Designing a minibinder against a flavin reductase like protein

The target is a flavin reductase like domain-containing protein from Pseudomonadota, possibly just one domain of it. The site spans helices, strands and loops, mixing arginines with small polar residues and hydrophobic side chains.

Target sequence: MSRELRNALSCFATGVTVITARHDDQDFGLTCSSFNSVSLDPAIVLWSINRTSTSKSPILESGGYTVSVLAVEHSELAMKFCRDSHDERFNGVAIERAPSGRAIIEGAVAWFDCDLNGVIAAGDHDILLGKVTEFSSQQDSAGLVFERSRFGRVGEVA

Starting binder, 63 residues: MEKKKLTREELREFIIKQFKQMARENGMPGLYPLGDPEITTEEAIDNYKYFFGEEEFEKYEII

Predicted structure:
């Protein structure tokens, strides 16, 4: 994979999310910037995970996941869910519970509770489709942005 | 406190490995540039300081 392709892909500004699952009474979570909407009727979202990620099996086995859209204040939390070992990721993290029982990051701009709705192999990743069963959003929260491998926030075009 | 001693090339390789692992374990394709094998030592250090912090970087000494 060329350096030019990796750099070009990073130019696409995204929000930042934490994907959570709950399996055998244990919380799992990972940071994700590949989240996107797919359909409104039915309500479907997606994100992609590397086929070798150690988070993949718990998510698939639990049958669903919850998406927390991170606020600008969450950049350190975003790093925690990338960096820490699985059993330490939730230490000291304030959470709420979705109707499914899965963790929601407290202060998230929005969240989506999802049933797994399909797995599509795509090269070195799997796309995980989720059918949205419940959701919420906050009117006055600003979302965390990731662009060119750096965290940021939305600015208005003058 | 005793620092872990690394050559410049060892430090570069360590940092690149950390970002490749992070990109592999999470849904963060925007991290792929940080694990590029052609990243210079200086770029790798800047990336590490940004994402892990200065205090974490000070645990290492370049020899």
């Amino acid at each position: 994979m060329s350096r030019e392709l990796r750099n070009a892909l990073s130019c696409f500004a995204t929000g930042v999310t934490v994907i959570t699952a709950r399996h055998d009474d244990q919380d799992f979570g990972l940071t994700c910037s590949s989240f996107n909407s797919v359909s409104l009727d039915p309500a479907i979202v997606l994100w992609s995970i590397n086929r070798t990620s150690t988070s993949k099996s718990p998510i698939l086995e639990s049958g669903g996941y919850t998406v927390s859209v991170l606020a600008v204040e969450h950049s350190e939390l975003a790093m925690k869910f990338c960096r820490d070992s699985h059993d330490e990721r939730f230490n000291g993290v304030a959470i709420e519970r979705a109707p499914s029982g899965r963790a929601i990051i407290e202060g998230a701009v929005a969240w989506f509770d999802c049933d797994l709705n399909g797995v599509i192999a795509a090269g070195d990743h799997d796309i995980l489709l989720g059918k949205v069963t419940e959701f919420s959003s906050q009117q006055d929260s600003a979302g965390l942005v990731f662009e060119r491998s750096r965290f940021g926030r939305v600015g208005e075009v003058a | 406190m005793e620092k872990k001693k690394l050559t410049r090339e060892e430090l570069r390789e360590f940092i690149i490995k950390q970002f490749k692992q992070m990109a592999r374990e999470n849904g963060m394709p925007g991290l792929y540039p940080l694990g590029d094998p052609e990243i210079t030592t200086e770029e790798a250090i800047d990336n590490y300081k940004y994402f892990f912090g200065e205090e974490e970087f000070e645990k290492y000494e370049i020899i």

All structures and outcomes here are computed, with no experimental confirmation. Each step makes paired replacements in the binder and is compared with the baseline, the best design so far.

1. R24->K/E43->F changes an arginine resting against target N50 and a glutamate salt-bridged to target R3. Predicted binding stays about level, and the baseline stands. K24 shifts to target T52, while F43 finds no steady partner. The salt bridge therefore looks dispensable here.

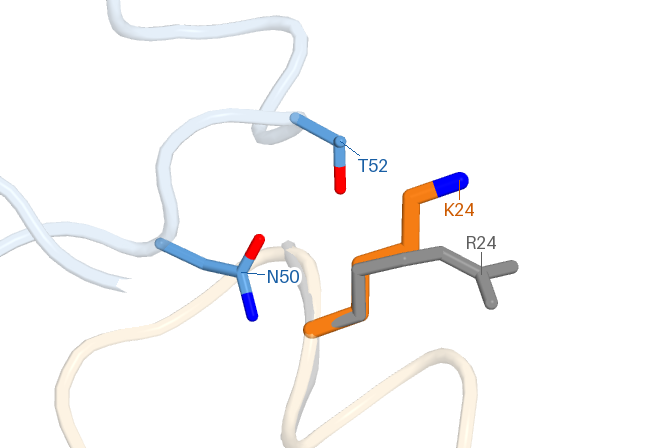
R24->K near target N50 and T52, with the old side chain gray, the new one orange and target residues blue. In every panel, a dashed line is a polar contact in that particular model; a bond that most other predictions lack is treated as absent in the text.

2. L34->P/N47->D replaces a leucine lying against target S149 and an asparagine hydrogen-bonded to target R150. With these present, the binder's grip is expected to stay much the same, so neither is kept. P34 has no lasting contact, and D47 forms a salt bridge with R150. Either both changes matter little or they offset each other.

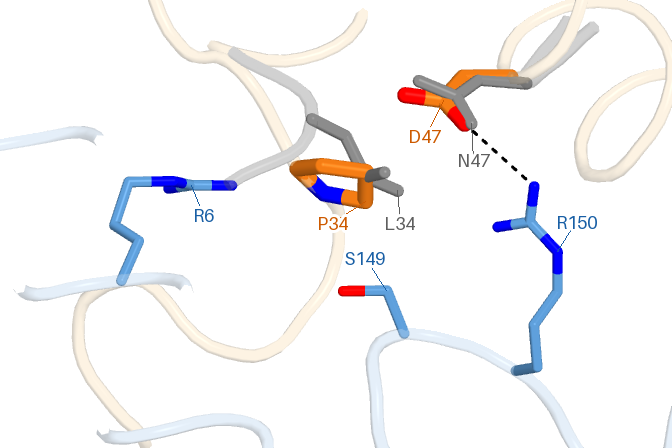
L34->P/N47->D with target R6, S149 and R150.

3. E25->Y/P29->L alters a glutamate that hydrogen-bonds to target S53 and T54, and a proline seated on target S34. The variant's computed affinity roughly matches the baseline, which remains. Y25 only grazes its old partners, and L29 brushes target S33 and H125. New packing of binder M22 on target R83 and binder M28 on target C82 may compensate.

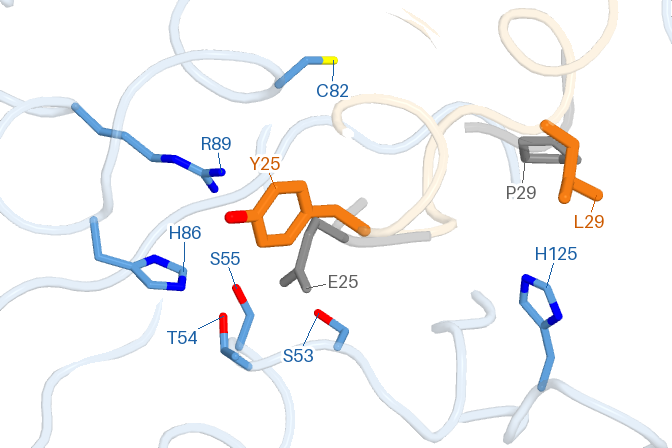
E25->Y/P29->L with target S53, T54, H86 and H125.

4. P33->I/G35->F acts in the binder's second helix, where the proline touches target R6 and the glycine has no steady partner. Here predicted binding gets better, and both replacements enter the baseline. I33 covers target R6 and N7, while F35 lies against R6 and hydrogen-bonds to it through its own backbone. Fuller coverage of this target helix probably helps, though the credit cannot be divided.

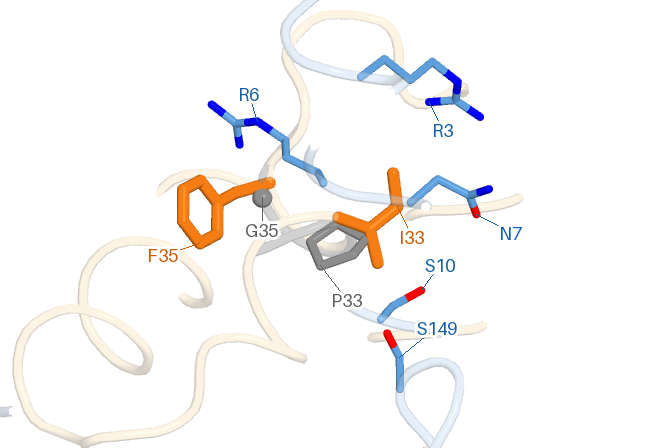
P33->I/G35->F with target R3, R6 and N7.

5. Consider E25->D/Y32->W, where the glutamate bonds to target S53 and T54, and the tyrosine contacts target R6 and L9 and hydrogen-bonds to target H125. This pair improves modelled binding and is carried forward. The shorter D25 loses its hydrogen bonds, whereas W32 keeps a backbone bond to R6 and nestles against L9 and H125. The larger ring is the likelier source of the gain, although it is not tested alone.

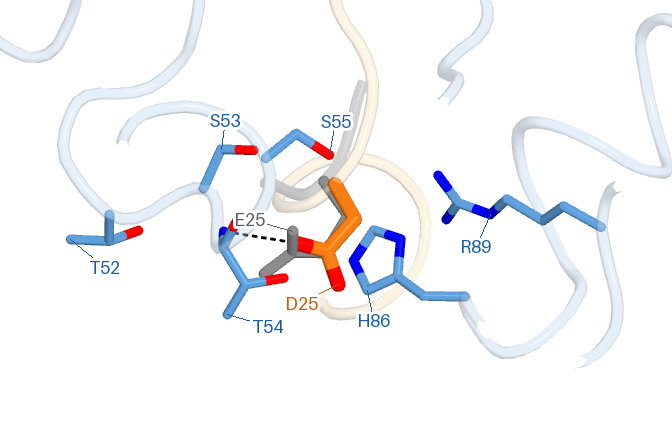
E25->D with target S53, T54, H86 and R89.

6. M22->V/M28->T replaces two methionines, the first lying across target M79, C82 and R83, the second across target T31, C32, S33 and F146. Predicted binding drops, and the pair is discarded. V22 reaches only C82, and T28 trades its packing for hydrogen bonds to S33. Short, branched side chains probably cannot span the surfaces that a flexible methionine covers.

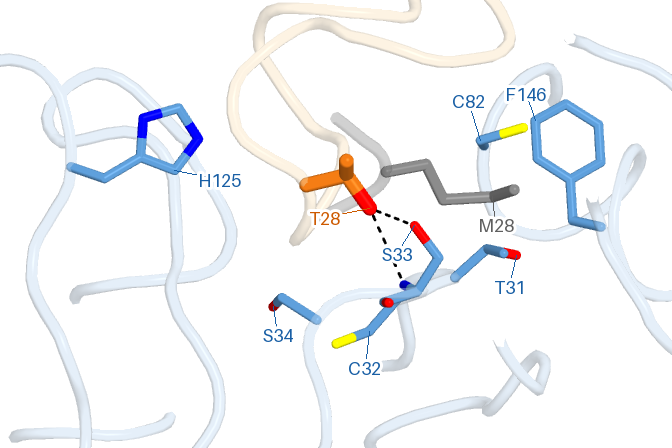
M28->T with target T31, C32, S33 and F146.

7. D25->E/G27->S changes an aspartate that only skims the target and a loop glycine whose backbone bonds to that of target T31, S33 and S34. With both present, the binder's hold is predicted to tighten, making this the baseline. The restored E25 hydrogen-bonds to target S53, T54 and H86. S27 keeps the backbone pairing with T31 and S33, fits against target C32 and W47, and hydrogen-bonds to S34 and the backbone of target S48. Both plausibly contribute, glutamate through reach and serine through a small, well-placed hydroxyl.

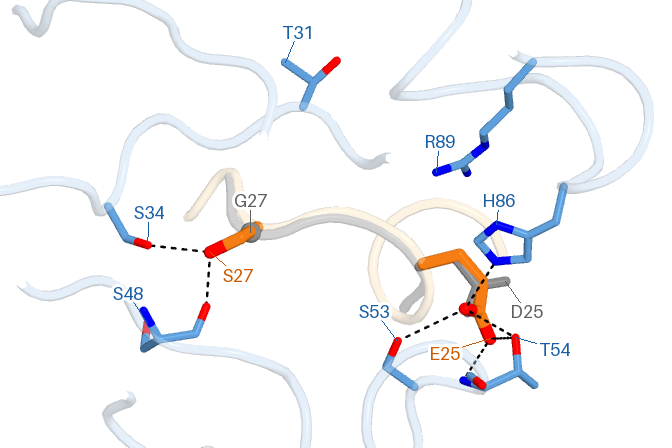
D25->E/G27->S with target S34, S48, S53, T54 and H86.

8. M28->Q/D36->Q replaces a methionine that now also reaches target C82 and F151, and an aspartate that touches target R3 and salt-bridges to target R6. Computed affinity falls far below the baseline, which stays in place. Q28 retains only target S33, while Q36 gives up the salt bridge and hydrogen-bonds to target N7. Glutamine is about as long as methionine, so its polar tip may be what suits this largely nonpolar patch poorly.

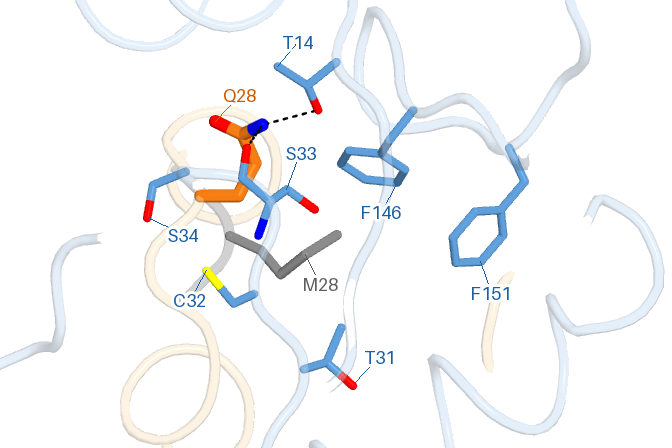
M28->Q with target T31, C32, S33, F146 and F151.

9. S27->M/L31->A changes the serine tucked among target C32, S34, W47 and S48, and a leucine touching target F146. This time predicted binding gets worse, and neither is kept. A31 still meets F146. M27 keeps the backbone pairing and extends to target H125, but cannot make the hydroxyl's hydrogen bonds. That loss, perhaps with crowding, is a likely cause.

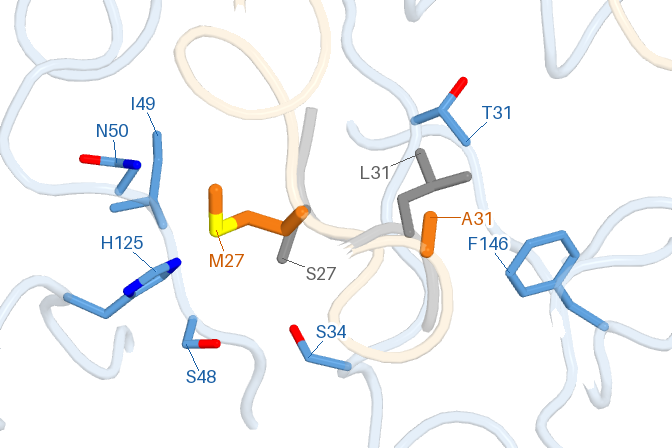
S27->M/L31->A with target S34, S48, H125 and F146.

10. Consider I33->Q/E38->D, where the isoleucine rests on target R6 and N7 and the glutamate's backbone bonds to target R3. The pair leaves modelled binding about where it was and is not adopted. D38 preserves the backbone bond, which needs no particular side chain. Q33 stays on R6 and hydrogen-bonds to target S10 and S149, so polar contacts can apparently substitute for some packing here.

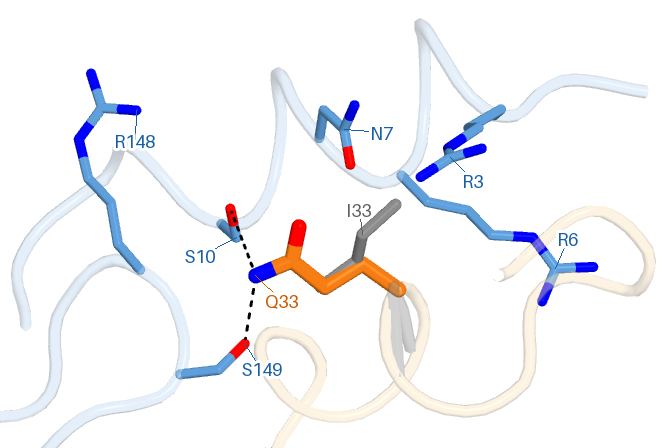
I33->Q with target R6, N7, S10 and S149.

11. Q21->E/D36->S replaces a glutamine with no steady target contact and the aspartate that engages target R3 and R6. Predicted binding rises, and both join the baseline. E21 has no steady partner either, and S36 simply rests on R3, without the salt bridge to R6. Elsewhere, binder N26 gains hydrogen bonds to target R89 and the backbone of target T31. The replaced residues' own contacts do not explain the gain, which may be indirect.

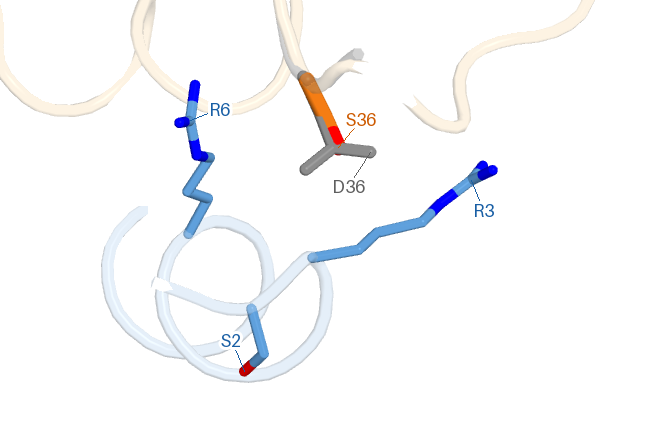
D36->S with target S2, R3 and R6.

12. P29->N/I33->L changes the proline on target S34 and the isoleucine now touching target R3, R6 and N7. With these in place, the hold is expected to loosen, so the baseline stands. N29 makes only glancing contacts, and L33 keeps R6 and N7 but loses R3. Since leucine at 29 and glutamine at 33 are tolerated in earlier pairs, the cause is hard to assign.

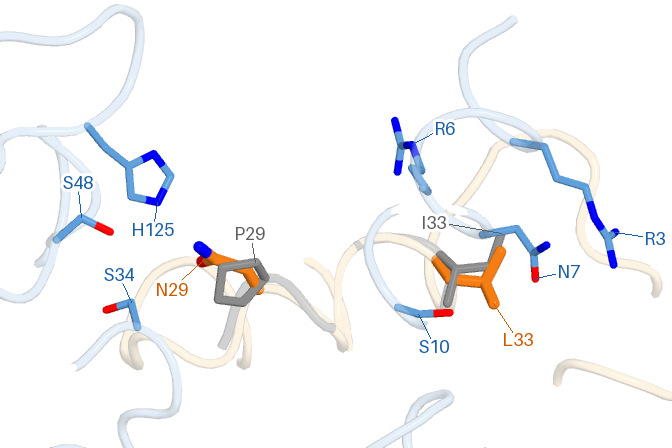
P29->N/I33->L with target R3, R6, N7 and S34.

13. M22->I/L34->A replaces the methionine on target C82 and R83 and the leucine on target S149. The variant's predicted affinity is much lower than the baseline's, and it is set aside. I22 reaches only C82, as valine does in step 6, and A34 scarcely meets S149. Because step 2 loses the S149 contact without evident cost, suspicion falls mainly on position 22.

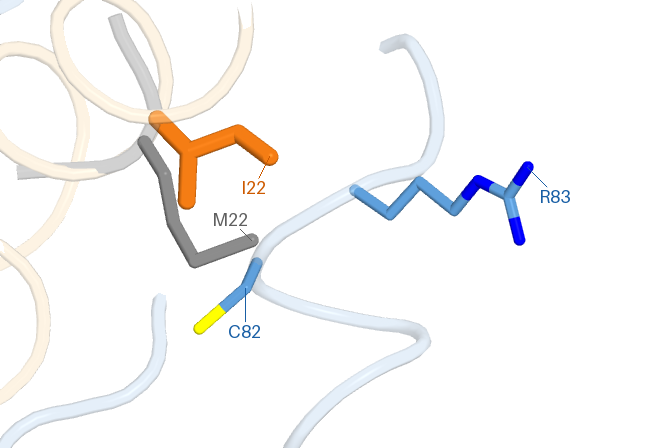
M22->I with target C82 and R83.

14. R24->H/S27->R alters an arginine that now lies on target T52 and bonds to its backbone, along with the serine beside target S34, W47 and S48. Modelled binding gets far worse, and the baseline is unchanged. H24 still engages T52. R27 stretches to target H125 and bonds to S48 but loses the hydrogen bond to S34, while binder E25 loses contacts with target S53 and R89. As with methionine, a long side chain at 27 seems to disturb its neighbours.

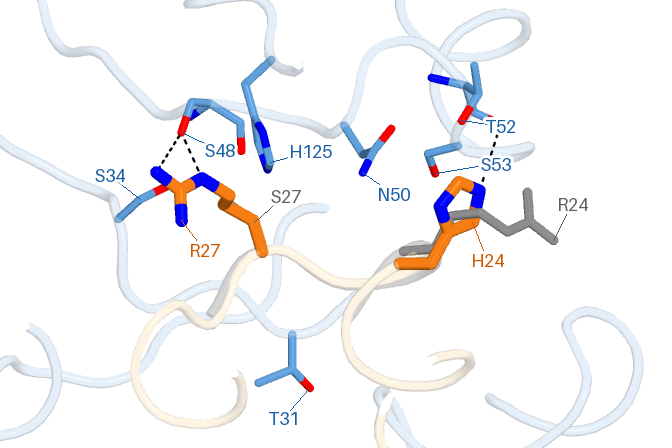
R24->H/S27->R with target S34, S48, T52 and H125.

15. Consider L34->G/F35->E, where the leucine touches target S149 and the phenylalanine by now only brushes target R6. The pair worsens predicted binding and is dropped. G34 has no steady contact, although E35 gains a salt bridge with R6. Glycine's flexibility may unsettle this helix in a way that proline, tolerated at 34, does not, but losing the aromatic ring could also matter.

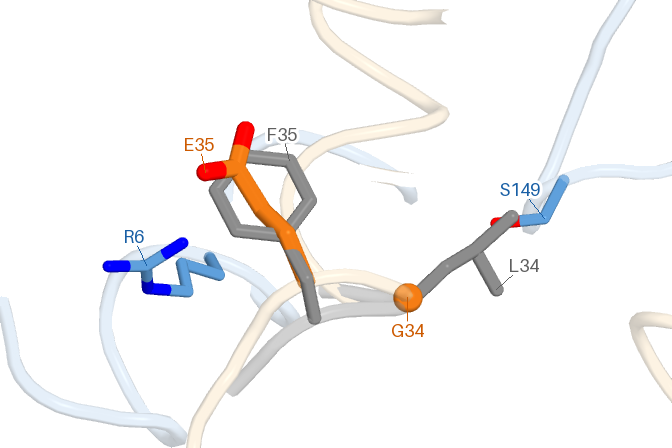
L34->G/F35->E with target R6 and S149.

16. E25->F/N47->D replaces the glutamate bonded to target S53, T54 and H86, and the asparagine bonded to target R150. Predicted binding drops sharply, so the baseline stays. D47 again salt-bridges to R150, as in the harmless step 2. F25 keeps only a backbone bond to target R89, and binder R24 and N26 lose contacts too. Position 25 is the likelier cause, but tyrosine and aspartate are tolerated there earlier, so the glutamate may matter mainly once S27 is present and the polar network has grown.

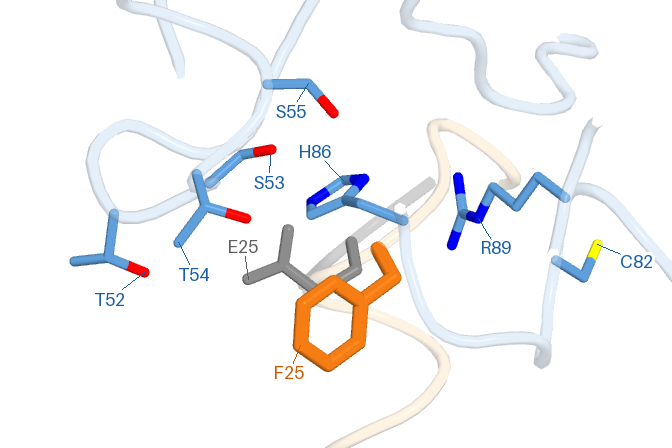
E25->F with target S53, T54, H86 and R89.

The best design is the baseline from step 11, carrying Q21->E/G27->S/Y32->W/P33->I/G35->F/D36->S. It is predicted to bind far better than the starting binder, and its interface is modelled with confidence.

Final sequence: MEKKKLTREELREFIIKQFKEMARENSMPGLWILFSPEITTEEAIDNYKYFFGEEEFEKYEII

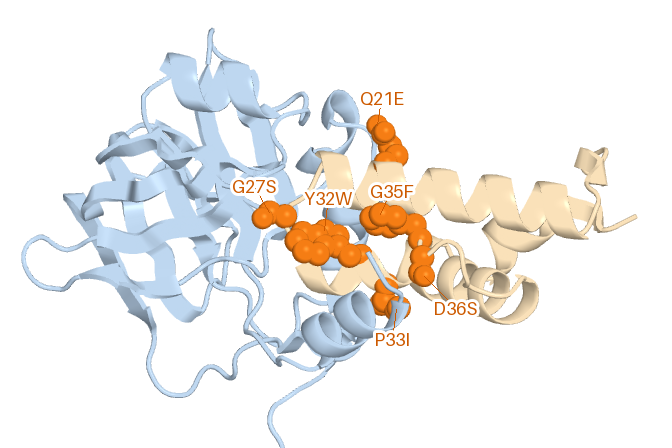
The final complex, with the target pale blue, the binder pale orange and side chains that differ from the start as orange spheres.

Since every replacement comes in a pair, preferences at single positions are inferences. The predictions favor a binder loop that pairs its backbone with target T31 and S33, with a small hydroxyl at binder 27 facing target S34 and S48. They favor long, unbranched, nonpolar side chains at binder 22, against target C82 and R83, and at binder 28, against target C32, F146 and F151. Glutamate at binder 25 suits target S53, T54 and H86, supported by hydrogen bonds from binder N26. Along the target helix bearing R6 and L9, they favor tryptophan at binder 32 and isoleucine or glutamine at 33, with phenylalanine at 35 and serine at 36. Binder Y50, F51 and F52 also cover target F151, F146 and R83, but are never varied.

The predictions argue against bulk at binder 27, branched or polar substitutes for the methionines, phenylalanine at 25 in the finished interface, and possibly glycine at 34. They give little reason to chase salt bridges with target R3, R6 or R150, since no step that adds one improves predicted binding.